Client: My target is a bacterial FHA domain-containing protein: MVKLVLSFQGVLVREYALDRPVLTIGRHQENDIVIDHMGVSGTHARVAVDGQSVILTDLRSTNGTYVNGHRVTEAELRPNDWISIGKHILTFKAGAR

The starting nanobody, numbered sequentially, is: QVQLQESGGGLVQAGGSLRLSCAASGNTSGIQIMGWYRQAPGKEREFVAGIFSGGGTIYADSVKGRFTISRDNAKNTVYLQMNSLKPEDTAVYYCAVFKVGDYDDDPPKMYWGQGTQVTVSS

Folding the sequences together gives this model.
């Protein structure tokens, strides 16, 4: 099971199952993962699930998308990677339970 | 800049326990996650455990139930209690902090300690 765990200011907010091939992340309500804060672009990033691979892509966001402190255009996620979008952190979890 | 100082490593027999500590100093504003990674000889560095500034915890599956991460917010210090140690837990353990910037356009950064050796003999 793969999911993204959203946190803000050190507090776990909610979890999002990656249960379809593509999920979008952004400020606008039409995103699959909505982060309604000014530092987040309307459609900021997407995750694509392809078998065992999970690929994060920045969608030309204003403030960038970061994995473990490094700005990315595209990155394959590994378990427990920290994804920064604005001041929010999404943690990639890939495992049972 | 953030400076990290680990301590508590050592040699222990299988089934034993160790407690690691890591103190963060310097510019510690914006630290959102403190945690531990480890690297065994010939392997890539892997995540072990992390704790959010608000108290939530995350563990690698391989250590869940045996390791407990905790923190002292006033001291910017994270602890890793390692119980039921196995030879497979032998590695250099690195403290890590993940810091977001003070402003929306500041890049986040990840800081690493120098590492502390943990050796579990059978």
């Amino acid at each position: 099971m793969v999911k993204l765990v959203l946190s803000f200011q050190g507090v776990l907010v909610r979890e999002y199952a990656l249960d379809r091939p593509v999920l979008t992340i952004g400020r606008h309500q039409e995103n699959d993962i909505v982060i309604d804060h000014m530092g987040v672009s309307g459609t900021h990033a997407r995750v694509a699930v392809d078998g065992q691979s999970v690929i994060l892509t920045d969608l030309r966001s204003t403030n960038g998308t970061y994995v473990n402190g490094h700005r990315v255009t595209e990155a394959e996620l590994r378990p427990n990677d920290w994804i920064s979008i604005g001041k929010h952190i999404l943690t990639f979890k890939a495992g049972a339970r | 800049q953030v400076q990290l100082q680990e301590s508590g490593g050592g040699l222990v027999q299988a089934g034993g326990s160790l407690r690691l500590s890591c103190a963060a100093s310097g510019n510690t504003s914006g630290i959102q996650i403190m945690g531990w990674y480890r690297q065994a000889p010939g392997k890539e560095r892997e995540f072990v455990a992390g704790i959010f500034s608000g108290g939530g915890t995350i563990y690698a599956d391989s250590v869940k139930g045996r390791f407990t991460i905790s923190r002292d917010n006033a001291k910017n210090t994270v602890y890793l209690q390692m119980n039921s140690l196995k030879p497979e837990d032998t590695a250099v353990y690195y403290c890590a902090v993940f810091k977001v910037g003070d402003y929306d356009d500041d890049p986040p950064k990840m800081y690493w300690g120098q590492g502390t050796q943990v050796t579990v003999s059978s």

What is the site like?

Consultant: It spans target strands carrying S7, L12, N80, W82, S84, I89, T91 and K93, and loops carrying Q9, G10, Y66, N68, R78 and K87. All three CDRs and part of the framework touch it. Every structure and binding effect here is computed, not measured.

Client: Would Q32N+G56A+Y103D count as affinity-maturing?

Consultant: Yes, predicted affinity improves, making this the best design so far. In CDR1, N32 keeps target I89 but gives up glutamine's hydrogen bonds to the Q9 and G10 backbone. In CDR2, A56 adds a methyl against target L12. In CDR3, D103 loses a faint touch on target K87. No mutation can take sole credit.

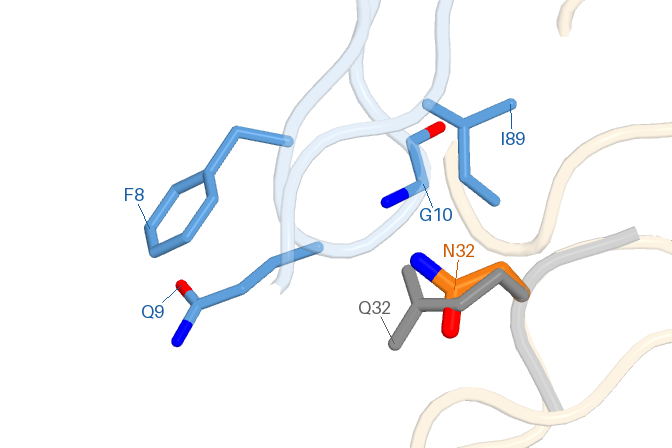
Q32N near target Q9, G10 and I89, with the old side chain gray, the new one orange and target residues blue. Only one of the repeated predictions is pictured each time, with dashes for its possible hydrogen bonds; the text goes by what most predictions agree on, which may be fewer bonds.

Client: I only have budget for better binders. Does G54Q qualify?

Consultant: It doesn't; predicted binding drops. G54 in CDR2 forms a backbone hydrogen bond with target G10. Glutamine rests against G10 and V11 but loses that bond, suggesting little room for a side chain.

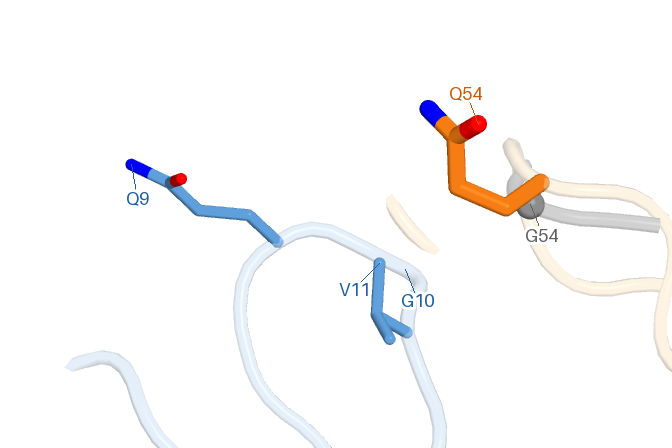
G54Q beside target Q9, G10 and V11.

Client: Would N32F+F52H+Y59V outcompete the best design so far?

Consultant: No, it is predicted to lose badly, with no reliable docking. Previously N32 met target I89, and in CDR2, F52 covered target S7, G10, L12 and W82 while Y59 grazed K93. Polar histidine may suit that patch poorly, but any of the mutations could be responsible.

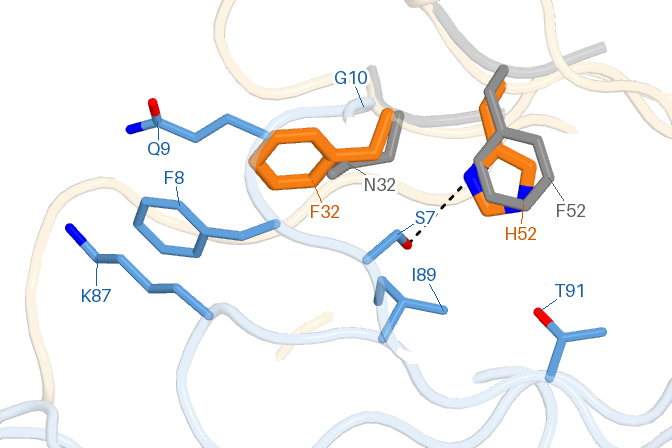
F52H and N32F near target S7, Q9, G10 and I89.

Client: With I33L+F98M+M110F, is binding tightened or loosened?

Consultant: Greatly loosened, by prediction, with no convincing complex. I33 in CDR1 and F98 and M110 in CDR3 all lie against target W82. The replacements are still hydrophobic, so shape probably matters too.

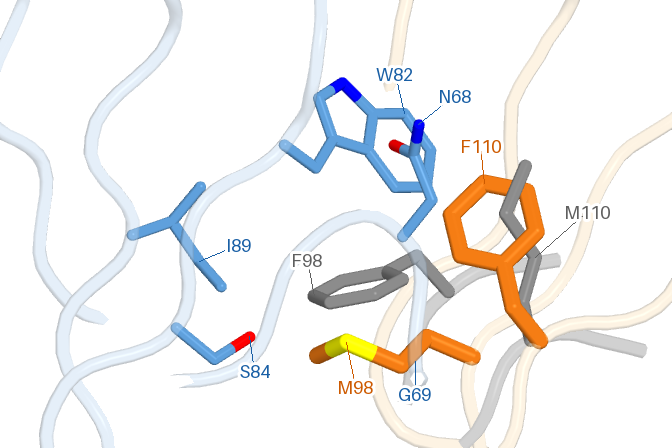
F98M and M110F around target N68, W82 and I89.

Client: Which binds more tightly, D103Y or the best design so far?

Consultant: Neither; they are modelled as equivalent, so D103 stays. The restored tyrosine only brushes target K87. This suggests the first design's gain comes from position 32, 56 or both.

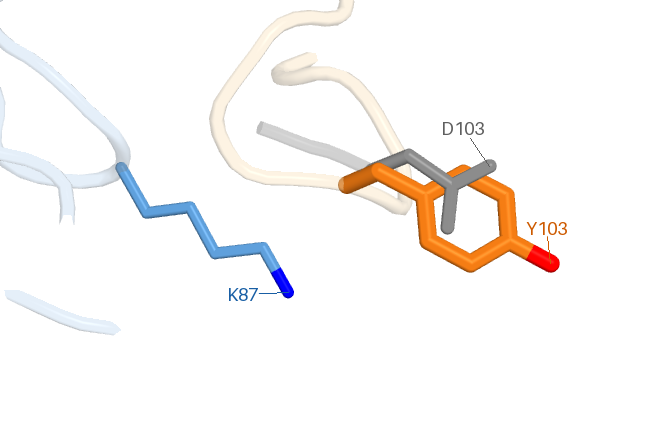
D103Y near target K87.

Client: Does F52Y+F98E+G101T mature affinity?

Consultant: No, predicted affinity falls sharply, and no trustworthy pose emerges. Glutamate puts a charge where F98 meets target W82 and I89, a plausible cost. But F52 also gains a hydroxyl, and G101, a CDR3 residue skimming target K87, gains bulk.

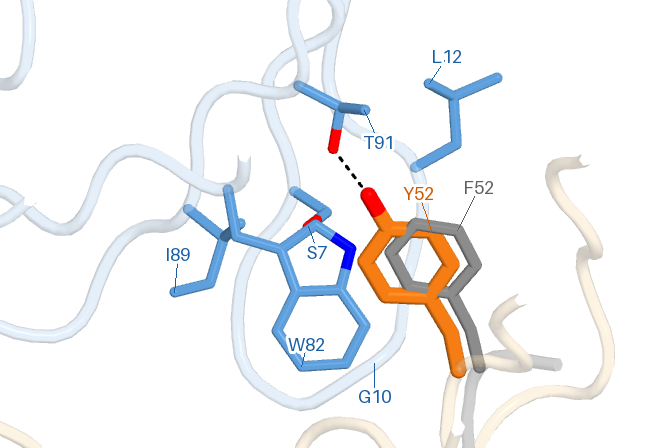
F52Y near target S7, G10, L12 and W82.

Client: Is G54S worth my budget?

Consultant: No, predicted binding falls steeply, leaving the pose uncertain. Even serine may disturb glycine's close approach to target G10.

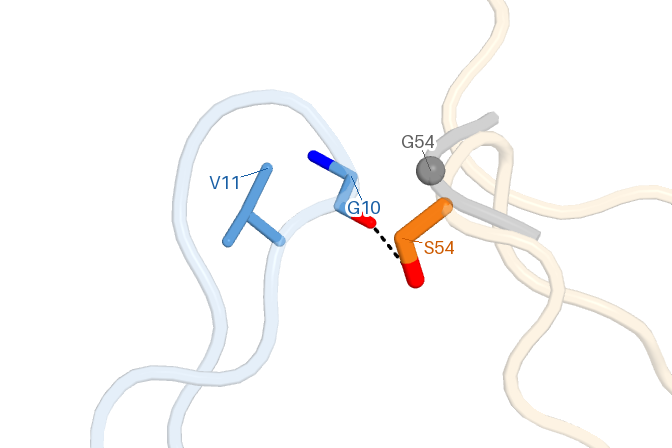
G54S beside target G10 and V11.

Client: Would G54L outcompete the best design so far?

Consultant: No, it is expected to lose heavily. Leucine touches target V11 but forfeits the G10 bond. The disruption spreads: binder N32 leaves target I89, F52 leaves L12, and framework Y37 loses its hydrogen bond to W82.

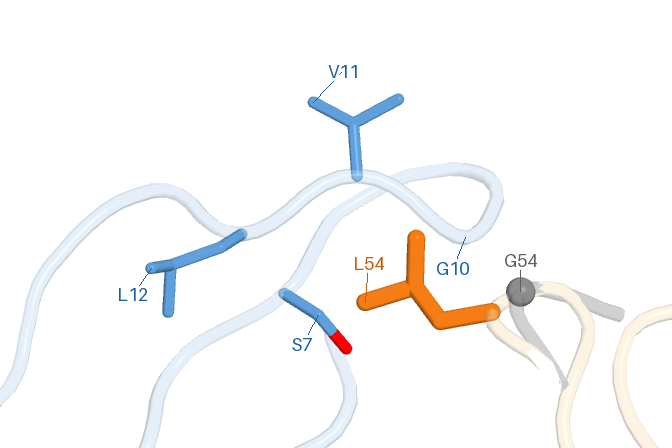
G54L near target G10, V11 and L12, with the old binder laid onto the new pose.

Client: Does G54S+F98A+D104E tighten or loosen binding?

Consultant: Predicted binding loosens greatly, without a dependable pose. Alanine removes F98's ring from target W82, and glutamate lengthens a CDR3 side chain grazing target M38, G39, N63 and K87. G54S is already damaging alone, so their effects are unclear.

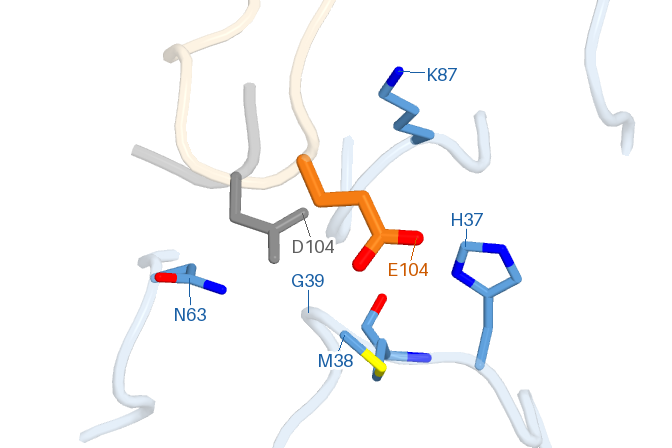
D104E near target M38, G39, N63 and K87.

Client: Which binds tighter, I58E or the best design so far?

Consultant: I58E, by prediction, and it is carried forward. This CDR2 isoleucine lies against target N80 and W82; glutamate instead forms a salt bridge with target K93. An acid seems better matched to this polar edge.

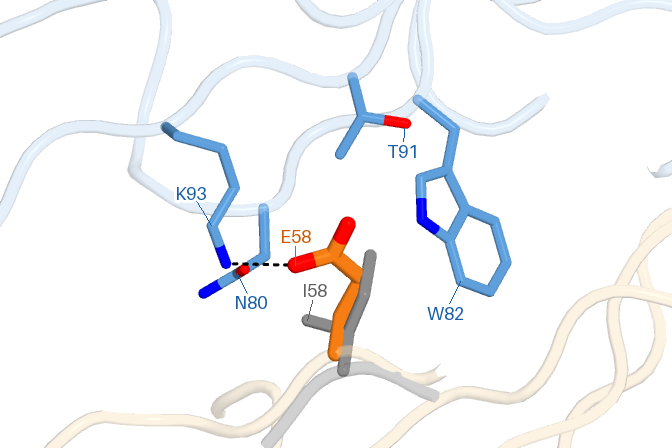
I58E among target N80, W82, T91 and K93.

Client: Would F98V be affinity-maturing?

Consultant: No, it severely erodes predicted affinity, and the docking becomes unreliable. F98 reaches target N68, W82 and I89; valine may be too short, or branch too near the backbone, to fill that space.

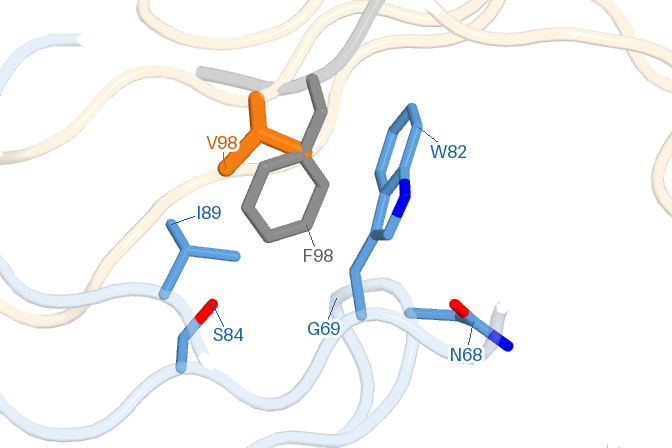
F98V facing target N68, W82 and I89.

Client: Does M110Q earn a place in my budget?

Consultant: No, computed binding drops sharply, with no credible pose. Methionine lies against target N68 and W82. Glutamine is similar in length but polar, so this spot probably needs a nonpolar side chain.

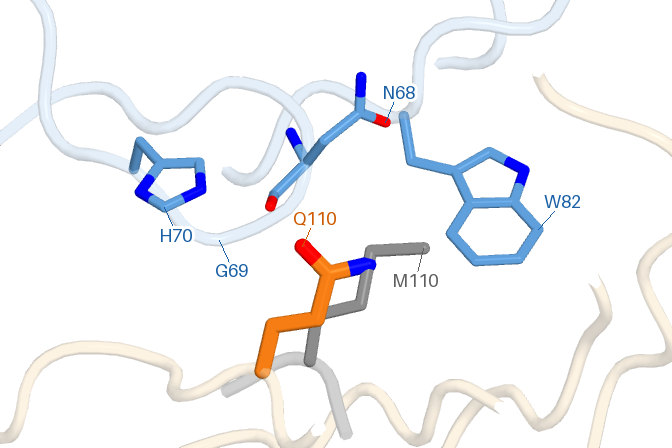
M110Q beside target N68 and W82.

Client: Would F98L outcompete the best design so far?

Consultant: Yes, it is predicted to win, and it takes over that role. Leucine keeps target W82 while releasing N68 and I89. Binder V100 gains target K87, but N32 and I33 leave I89, and E58 eases away from K93. These contacts don't readily explain the gain; perhaps leucine fits W82 more comfortably while keeping the reach valine lacks.

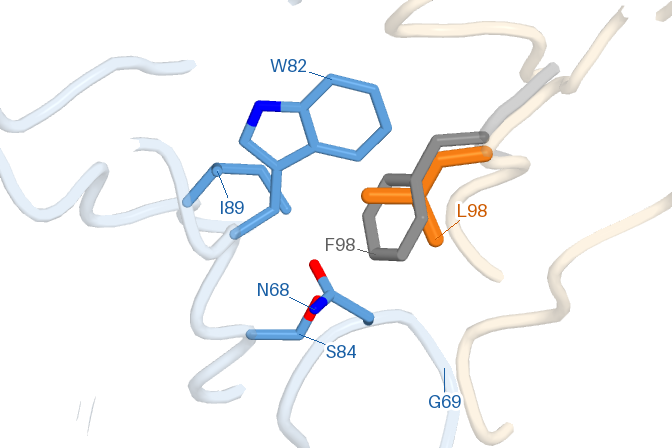
F98L facing target N68, W82 and I89.

Client: With F52L, is binding tighter or looser?

Consultant: Neither, in the prediction, so F52 stays. Leucine keeps target G10 and trades S7 and L12 for W82, while binder E58 regains its bridge to target K93. These shifts may cancel.

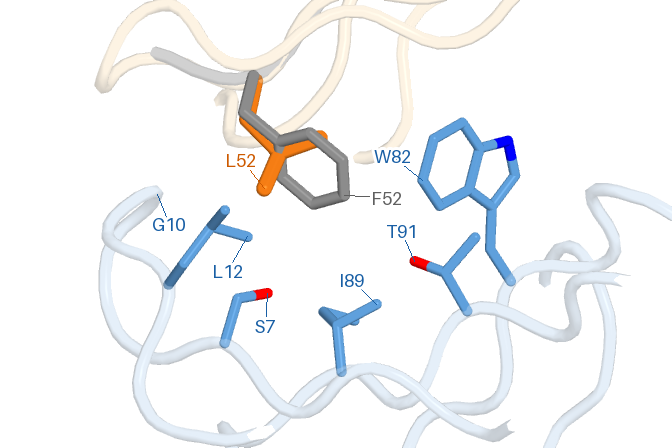
F52L near target S7, G10, L12 and W82.

Client: How does G50R compare with the best design so far?

Consultant: The best design so far is predicted to bind more tightly. G50 in CDR2 scarcely meets target W82. Arginine contacts it and hydrogen-bonds to the target's N80 backbone, but framework F47 loses W82. Crowding may outweigh the added contacts.

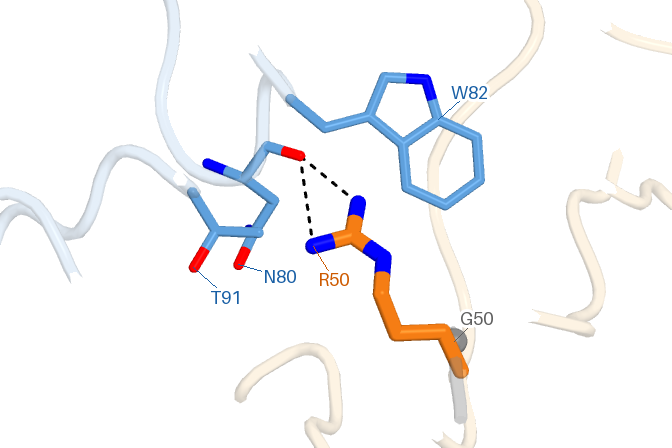
G50R beside target N80, W82 and T91.

Client: With E58 and L98 in place, would G54S mature affinity?

Consultant: No, predicted affinity declines. Here serine keeps the backbone bond to target G10, adds another hydrogen bond to it and touches V11, but binder A56 loses target L12. Keeping the bond is apparently not enough; a side chain may shift the loop.

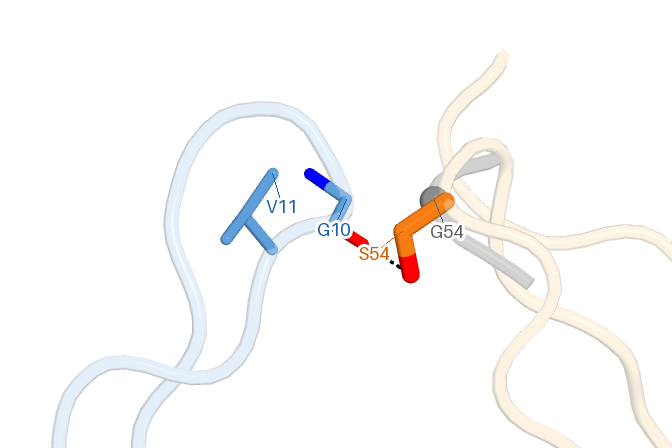
G54S next to target G10 and V11.

Client: Does Y59E qualify for my budget?

Consultant: It doesn't; predicted binding is flat, so Y59 stays. Tyrosine only grazes target N80, and glutamate finds no lasting partner.

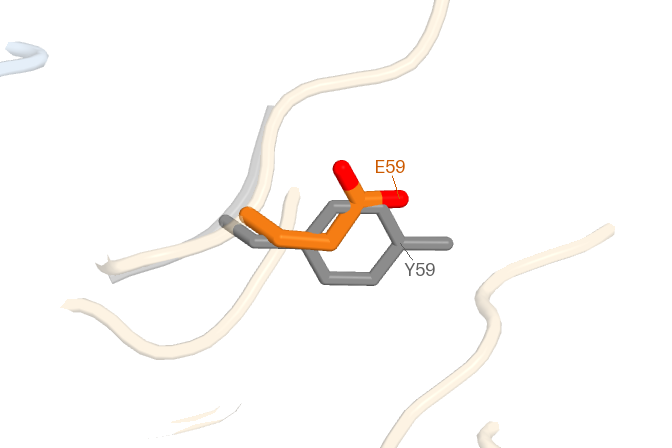
Y59E, with no target residue close enough to draw.

Client: Would P108G outcompete the best design so far?

Consultant: No, it is predicted to lose by a wide margin. This CDR3 proline sits against target Y66 and S84, whereas glycine merely skims G69 and S84. Contacts gained elsewhere don't compensate, probably because proline supplies both a nonpolar ring and loop rigidity.

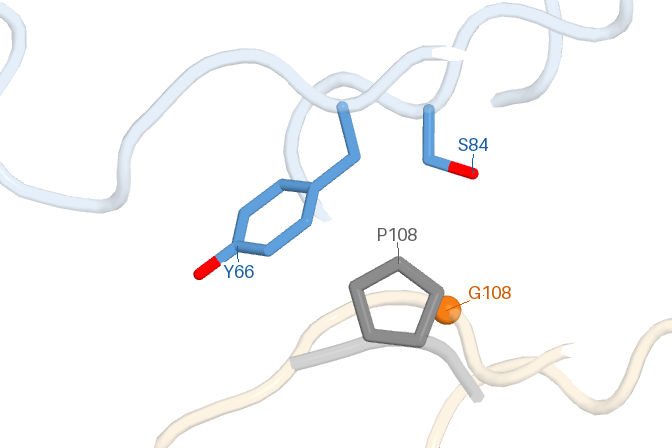
P108G beside target Y66 and S84.

Client: Which design is best overall?

Consultant: Q32N+G56A+I58E+F98L+Y103D, with a confidently modelled interface and predicted binding far better than the start: QVQLQESGGGLVQAGGSLRLSCAASGNTSGINIMGWYRQAPGKEREFVAGIFSGGATEYADSVKGRFTISRDNAKNTVYLQMNSLKPEDTAVYYCAVLKVGDDDDDPPKMYWGQGTQVTVSS

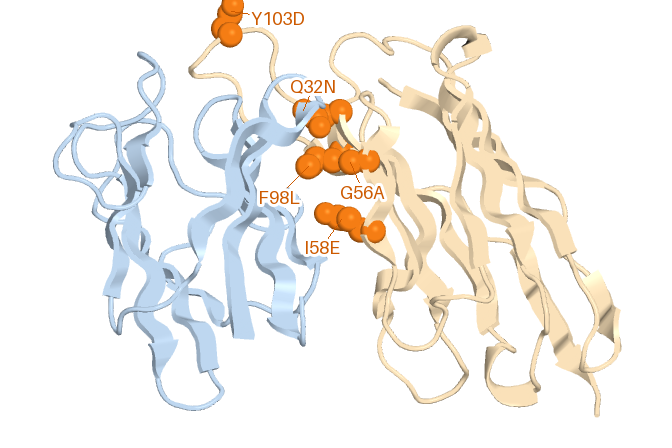
The whole final complex, with the target pale blue, the binder pale orange and side chains that differ from the start as orange spheres.

Client: What does this target want from a binder?

Consultant: The predictions favor a hydrophobic cradle for target W82, built from binder I33, Y37, F47, L98 and M110. Leucine beats phenylalanine at 98, and proline at 108 suits target Y66 and S84.

In CDR2, they favor glycine at 54 for the backbone bond to target G10, with A56 against L12 and phenylalanine or leucine at 52. Glutamate suits 58, where it ends up hydrogen-bonding to target W82 and T91, so its value may go beyond the K93 salt bridge. Around the rim, binder E44 pairs with target R78, and D102 and D104 hydrogen-bond to K87 and N63, though none of these is changed alone. The swaps at 59 and 103 matter little.

The changes to avoid, by prediction, are side chains at 54, arginine at 50, valine at 98, polar glutamine at 110 and glycine at 108.